# Editing a nanobody against a DUF1667 protein

The target was a DUF1667 domain-containing protein from Adlercreutzia, possibly just one domain of the full protein. Its binding site consisted mostly of loops, together with a short strand.

Target sequence: MTADKTMRTVTCIQCPLGCMVSVGLADDGTVDSVEGAACARGRAFASEEAVRPVRVLTLTIPVQGSLVPLSVKTSKPVPKSCLQQVAGAVNELKVTLPIAAGDVLLANVCETGADIVATRSLG

Starting nanobody: QVQLVESGGGSVQPGESLRLSCQASGRLSDLRSVAWYRQAPGKQRELVARIISSGGEIYGDSAWGRFTISRDNTRNTVYLQMTSLNVEDTAVYYCNGITPATESGGEYENYWGRGTQVTVSS

Predicted starting complex, target first:
Amino acid sequence: MTADKTMRTVTCIQCPLGCMVSVGLADDGTVDSVEGAACARGRAFASEEAVRPVRVLTLTIPVQGSLVPLSVKTSKPVPKSCLQQVAGAVNELKVTLPIAAGDVLLANVCETGADIVATRSLG
Amino acid sequence: QVQLVESGGGSVQPGESLRLSCQASGRLSDLRSVAWYRQAPGKQRELVARIISSGGEIYGDSAWGRFTISRDNTRNTVYLQMTSLNVEDTAVYYCNGITPATESGGEYENYWGRGTQVTVSS
């Protein structure tokens, strides 16, 4: 008899220690366990973060003078509620060659703290 | 650590041109990229153009076809040549520079200048 349990790992940012906190989610999406936090603030932070939906967004965009589109992604996960705004901002960019993998095309996209970065070189 | 100083802003009439300059305190070649952003009253800061150390250029939709970003490593300066200006280009223009992070797990460091005002009015 085993219960399925979603476990997520969150790095606490409430102090310099950066504790790795394991958060267990019940079937209904509520927090039912928190392990590894050194303080009450770390427990609270990890619980909130574990239920916030975030995603890394990967897109392709056209490049002037190239038949091959450029693949890009967010440098870290962004809130799922921001995905349309981020995709819109990316789709408005006009890009010329050369581009190297890791180049930042757009910093702090839509105030998310994430950058849009190239995932391969073209050029 | 890196200082960016914008200049060249001013007041112009619609249809006129203006060239902005951004001078970096360190070697310009040490930056991964340099960009121009702008912010009009009541709006969010938006990308105008970015030039990457490899030579690639990125433009926002409003700048494409009218503005050109360029880099002069000898003068340690990045330029934004703006043409066919209209009232909607009125904003404070900011220079942004990006370096590799020297510590902290590989994130980039962003540096911002204080901005230069561009006003387009008849």

Residues are numbered sequentially along each chain, not by an antibody scheme. The nanobody's CDR2 lay along the target's Lys94–Thr96 strand and reached Pro98, while CDR1, CDR3 and the framework also met the stretch from Gly102 to Ala107. All structures and binding effects here were predicted by computer, and none was measured. Each trial edited the best design so far, called the template, and was compared with it.

Trial 1. Gly55→Arg, in CDR2, weakened predicted binding. The glycine had only grazed the target's Leu97 and Pro98. Arginine packed against Pro98, and the binder's Ser54 gained a hydrogen bond to the target's Asp103, so the contacts did not explain the loss. Glycine can adopt backbone angles that other residues resist, and this loop may have needed that freedom.

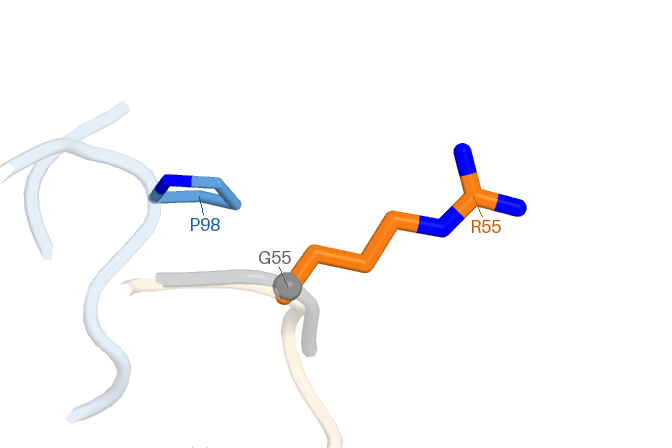
Gly55→Arg beside the target's Pro98, with the old side chain gray, the new one orange and target residues blue, as in all the close-ups. Throughout, dashed lines are the polar contacts of just the one model drawn; some don't hold up in repeat predictions, and the text doesn't count them.

Trial 2. Gly56→Phe and Ile58→Phe, both in CDR2, made the nanobody far less likely to bind, by the model. In the template, Gly56 formed a backbone-to-backbone hydrogen bond with the target's Pro98, and Ile58 nestled against its Leu93, Val95 and Leu105. The variant could not be placed reliably. The rings may have crowded this close approach, though neither edit could be blamed individually.

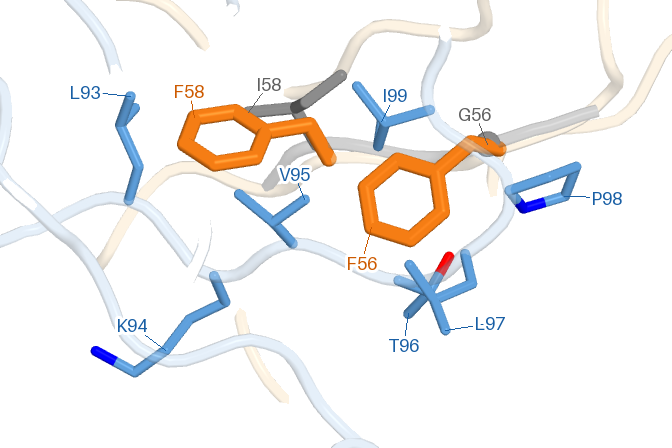
Gly56→Phe and Ile58→Phe overlaid on the template's pose, with target residues Leu93 to Ile99.

Trial 3. Gly55→Tyr was predicted to be severely damaging. Where glycine had sat lightly beside the target's Leu97 and Pro98, tyrosine left no trustworthy binding pose to inspect. As with arginine, the likely costs were added bulk and a less flexible backbone.

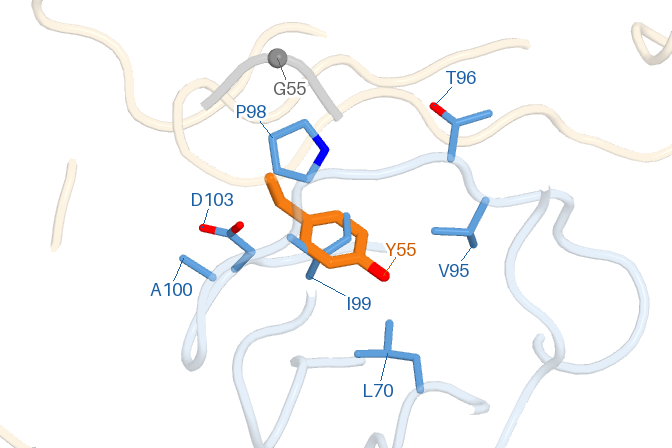
Gly55→Tyr overlaid on the template's pose, near the target's Val95, Thr96, Pro98 and Ile99.

Trial 4. With Gly56→Ser, predicted affinity was lower. Glycine's backbone bond to the target's Pro98 gave way to serine hydrogen bonds with the backbone of Thr96 and Pro98, plus packing on Pro98. The binder's Arg45 also gained a backbone hydrogen bond to the target's Glu111. These apparent gains did not account for the result; perhaps even a small side chain strained the loop.

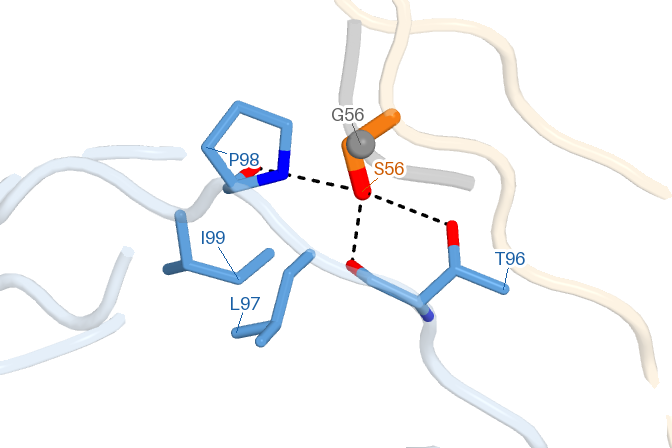
Gly56→Ser alongside target residues Thr96 to Ile99.

Trial 5. A variant with Arg50→Trp and Ile58→Met, both in CDR2, was expected to be a much weaker binder. Arg50 had hydrogen-bonded to the backbone of the target's Leu105 and packed on that residue, which Ile58 also touched. No dependable pose emerged. Tryptophan lacks arginine's flexible reach and methionine lacks isoleucine's branching, so either or both could have spoiled the fit.

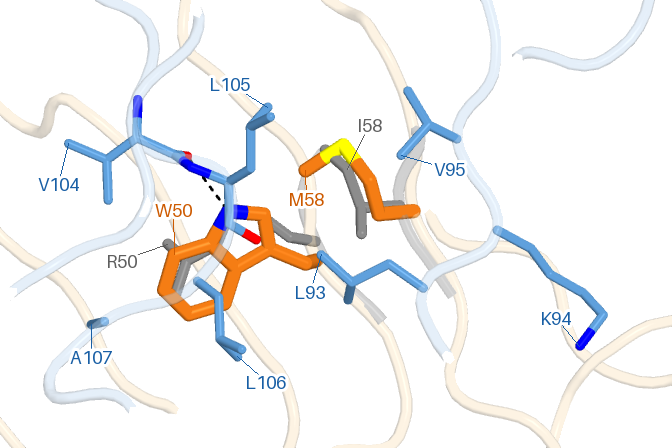
Arg50→Trp and Ile58→Met with the target's Leu93 to Val95 and Val104 to Ala107.

Trial 6. Tyr108→Gln, in CDR3, strengthened predicted binding. Tyrosine had hydrogen-bonded to the backbone of the target's Gly102 and packed on Val104. Glutamine kept the bond and gave up the packing, which left the gain without an obvious source. A slimmer polar side chain may simply have fitted more easily. This variant became the template.

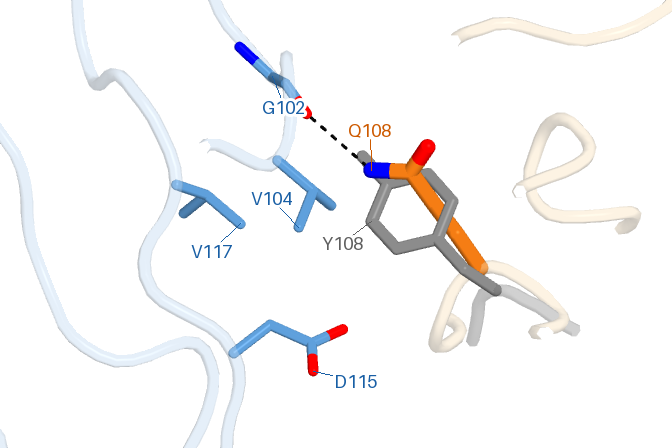
Tyr108→Gln near the target's Gly102, Val104 and Asp115.

Trial 7. Glu103→Ala and Asn110→Gln, both in CDR3, were together predicted to be advantageous. The binder's position 103 had no lasting target contact before or after. Asn110 had just brushed the target's Ala107 and Asp115, whereas glutamine, one carbon longer, hydrogen-bonded to Asp115. That reach was a plausible benefit, but so was removing a negative charge from a binder facing several acidic residues. Both edits were carried forward.

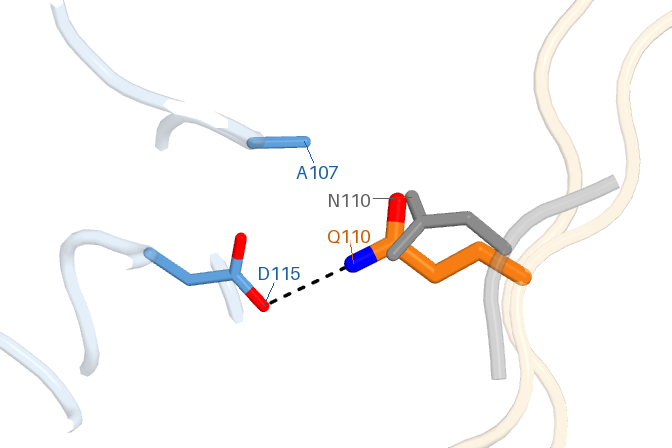
Asn110→Gln with the target's Ala107 and Asp115.

Trial 8. Predicted affinity was much lower after Arg32→Tyr, in CDR1. In this template, the arginine formed a salt bridge with the target's Asp103, hydrogen-bonded to the Ala101 backbone and lay against Gly102. Tyrosine retained only a hydrogen bond and packing with Asp103, and the binder's Gln108 lost its bond to Gly102. A neutral hydroxyl appeared to be a poor substitute for a positive charge here.

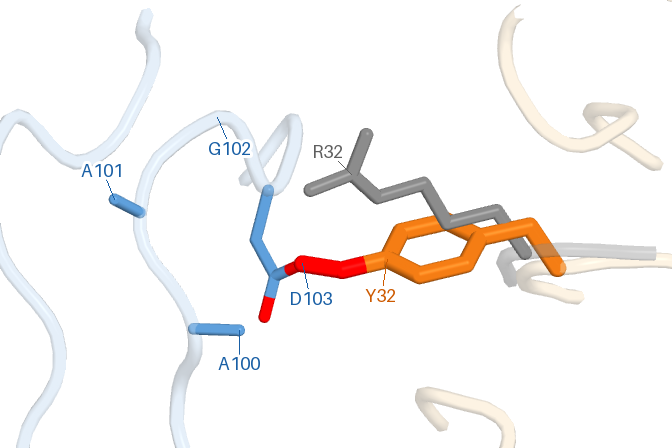
Arg32→Tyr beside target residues Ala100 to Asp103.

Trial 9. Glu57→Thr, in CDR2, was predicted to be tolerated, with binding about unchanged. Glutamate had held the target's Thr96 through its own backbone. Threonine preserved that bonding and added a side-chain hydrogen bond to Thr96, to no clear benefit. The backbone seemed to do the work at this position, and the template kept its glutamate.

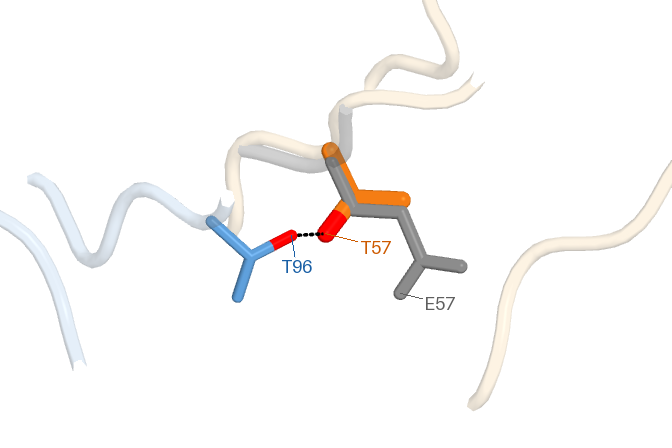
Glu57→Thr next to the target's Thr96.

Trial 10. Gly55→Ser made predicted binding far weaker. Serine only skimmed the target's Thr96, Leu97 and Pro98, much as glycine had. However, the binder's Gly56 lost its backbone bond to Pro98, Arg32 its bond to Ala101, and Arg50 its packing on Val104. Since small and large replacements had all fared poorly, glycine's backbone freedom looked a better explanation than size alone.

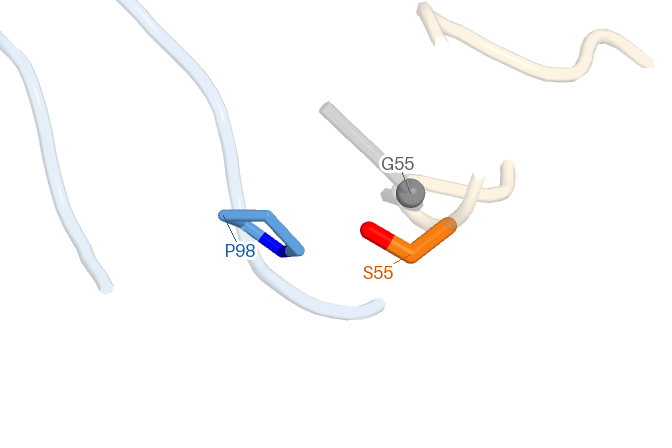
Gly55→Ser beside the target's Pro98.

Trial 11. Ile98→Arg, in CDR3, gave what was expected to be a far weaker binder. Isoleucine's packing on the target's Val104 was exchanged for a salt bridge with Asp115. The binder's Tyr37 and Arg50 also lost their bonds to the backbone of the target's Ala107 and Val104, respectively, and its Gln44 came away from Glu111. The new charge pair apparently could not repay the lost hydrophobic contact and the disturbance around it.

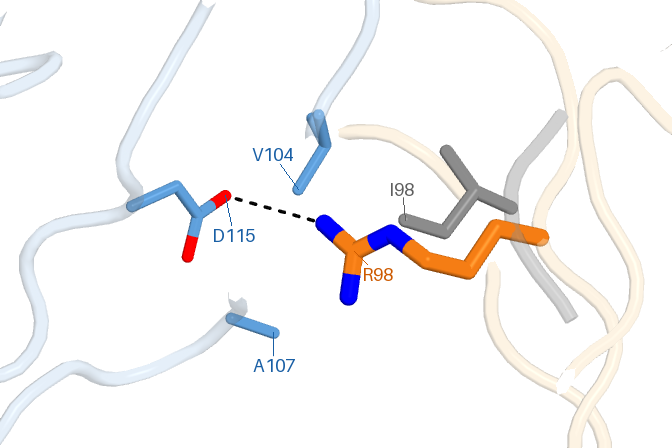
Ile98→Arg with the target's Val104, Ala107 and Asp115.

Trial 12. With Arg32→Lys in CDR1 and Ile52→Asp in CDR2, the model rated binding far less likely. Both original residues had touched the target's Asp103, arginine through its salt bridge and isoleucine through packing. The variant found no convincing pose. Aspartate may have repelled Asp103, and lysine, though positive, offers fewer hydrogen-bonding options than arginine. Their effects could not be separated.

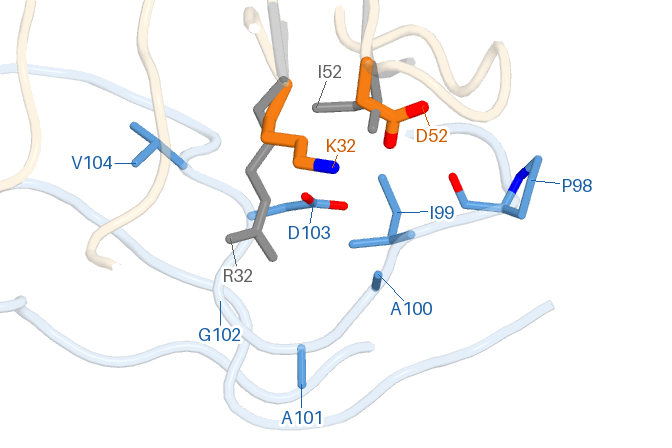
Arg32→Lys and Ile52→Asp overlaid on the template's pose, with target residues Pro98 to Val104.

Trial 13. Ile58→Leu sharply lowered predicted affinity. Leucine still packed on the target's Val95 and Leu105 but no longer reached Leu93. The two side chains are equal in size and differ in where they branch, suggesting that this hydrophobic patch needed isoleucine's particular shape.

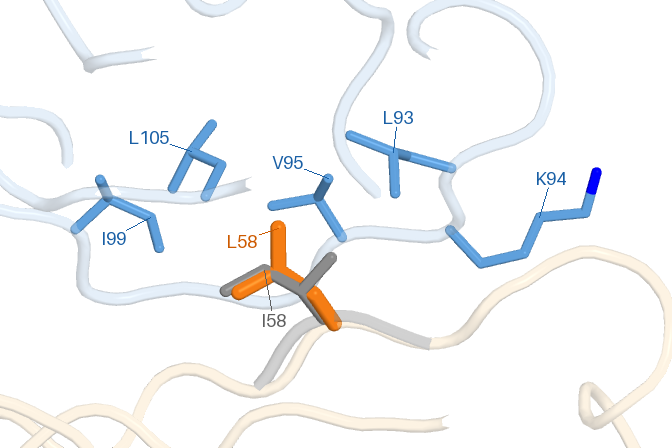
Ile58→Leu among the target's Leu93, Val95, Ile99 and Leu105.

Trial 14. Ile98→Ala was predicted to be highly damaging. Alanine made no sustained target contact where isoleucine had rested on Val104. The binder's Gln44 and Gln108 lost their contacts with the target's Glu111 and Gly102, respectively, although its Trp64 gained packing on Thr96. Alanine and arginine had both given up Val104, pointing to that hydrophobic contact as an anchor.

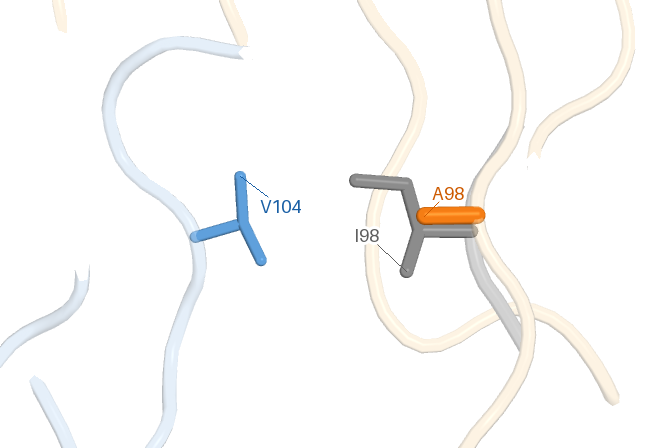
Ile98→Ala facing the target's Val104.

Trial 15. Gly56→Ser, now made on the template carrying the CDR3 edits, left predicted binding much weaker. Serine again replaced glycine's backbone bond with hydrogen bonds to the target's Thr96 and Pro98 backbone and packing on Pro98. This time the binder's Arg32 lost its bond to the target's Ala101. The repeated loss suggested a real preference for glycine in the model.

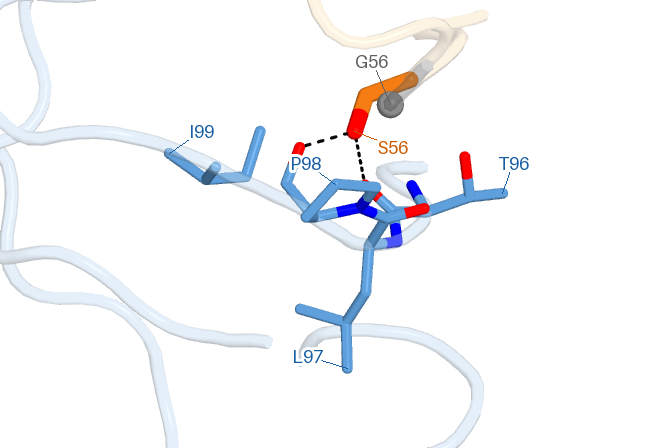
Gly56→Ser with the target's Thr96, Leu97, Pro98 and Ile99.

Trial 16. Ile52→Tyr raised predicted affinity. Isoleucine had packed only on the target's Asp103; tyrosine kept that contact, extended to Ile99 and hydrogen-bonded to the Val104 backbone. The binder's Gln44 gained a hydrogen bond to the target's Gln85 and packing on Cys110, while Arg32 let go of Ala101 and Arg50 of Val104. Tyrosine seemed to suit a spot offering both a nonpolar surface and an available backbone partner. This variant became the template.

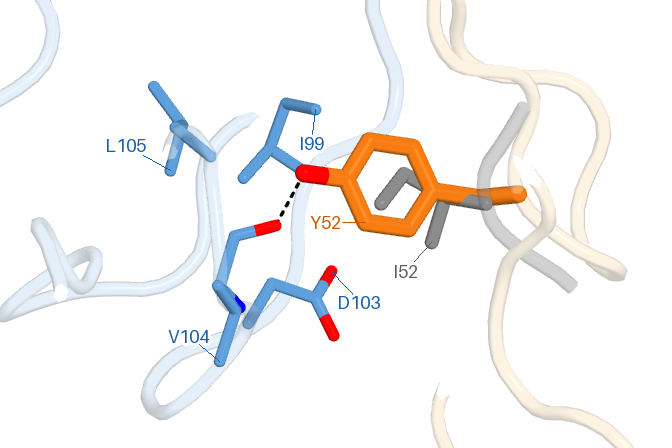
Ile52→Tyr with the target's Ile99, Asp103, Val104 and Leu105.

Trial 17. Tyr52→Phe together with Gln110→Glu made predicted binding far weaker. The nanobody adopted a different pose, in which phenylalanine packed on the target's Pro98, Ile99, Ala100 and Asp103 but lacked tyrosine's bond to Val104. Glutamate made no stable contact where glutamine had bonded to the target's Asp115. The missing hydroxyl, repulsion from Asp115, or both could have been responsible.

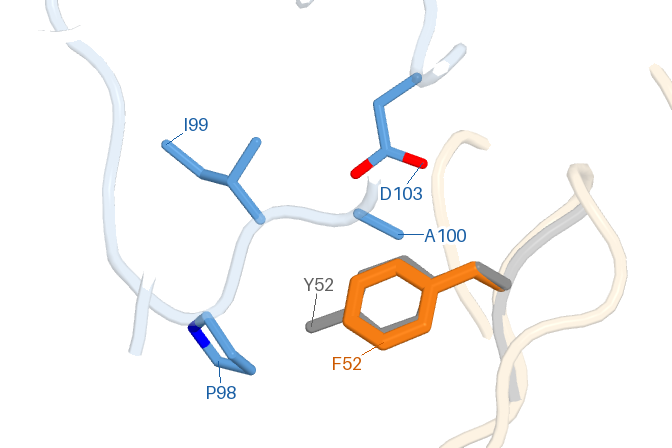
Tyr52→Phe near the target's Pro98, Ile99, Ala100 and Asp103, with the template overlaid on the variant's pose.

Trial 18. Gly56→Met and Ile58→Trp left the nanobody much less likely to bind, by the model. In this template, Gly56 lay only loosely against the target's Thr96 to Pro98, while Ile58 still packed on Leu93, Val95 and Leu105. The variant's position could not be predicted with confidence. Crowding was plausible, although even modest single edits at these positions had been unfavorable.

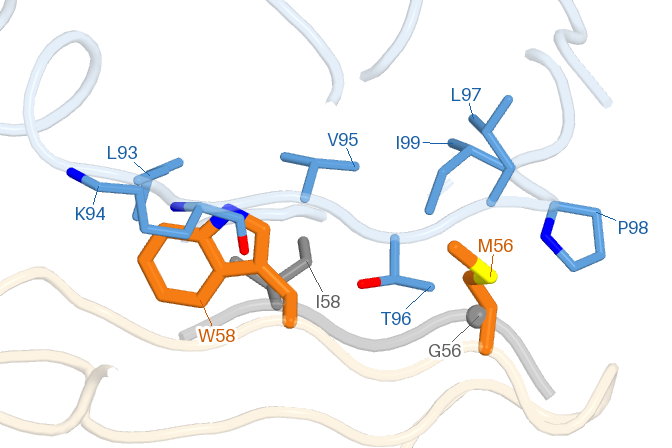
Gly56→Met and Ile58→Trp overlaid on the template's pose, with target residues Leu93 to Ile99.

The best design was the one from trial 16, carrying Ile52→Tyr, Glu103→Ala, Tyr108→Gln and Asn110→Gln. It was expected to be a much stronger binder than the starting nanobody, and its interface was modelled with confidence.

Final nanobody: QVQLVESGGGSVQPGESLRLSCQASGRLSDLRSVAWYRQAPGKQRELVARIYSSGGEIYGDSAWGRFTISRDNTRNTVYLQMTSLNVEDTAVYYCNGITPATASGGEQEQYWGRGTQVTVSS

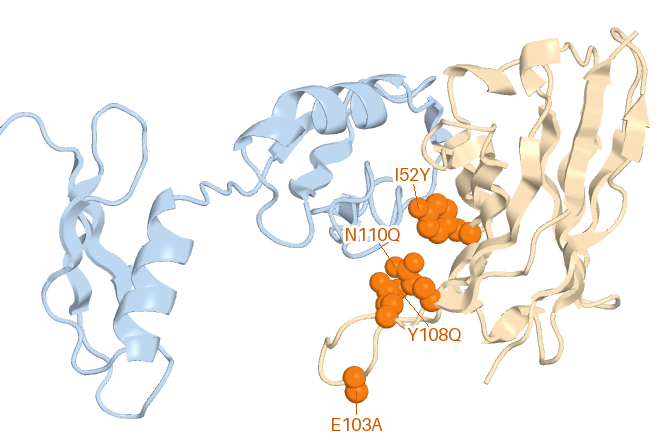
The final complex, with the target pale blue, the binder pale orange and the side chains that differ from the start as orange spheres.

For this target, the predictions favor a binder that pairs its backbone with the Lys94–Thr96 strand, as the nanobody's positions 57 and 59 did, while keeping glycines at 55 and 56. They favor isoleucine at binder position 58 against the target's Leu93, Val95 and Leu105, and at binder position 98 against Val104. Around the target's Asp103, they favor arginine at 32 for the salt bridge and tyrosine at 52 for packing and a bond to the Val104 backbone.

In CDR3, the model preferred glutamine to tyrosine at 108, although it had no steady contact in the final complex. Glutamine at 110, facing the target's Asp115, was favored in combination with alanine at 103. The binder's Arg50 bonded to the target's Leu105 backbone but was never edited alone, and the framework contacts from Tyr37, Gln44, Leu47, Asp61 and Trp64 went untested.

The predictions argue against replacing either glycine, reshaping either isoleucine or removing the charge at 32. More tentatively, since the evidence came from paired edits, they argue against placing acidic side chains near the target's Asp103 or Asp115.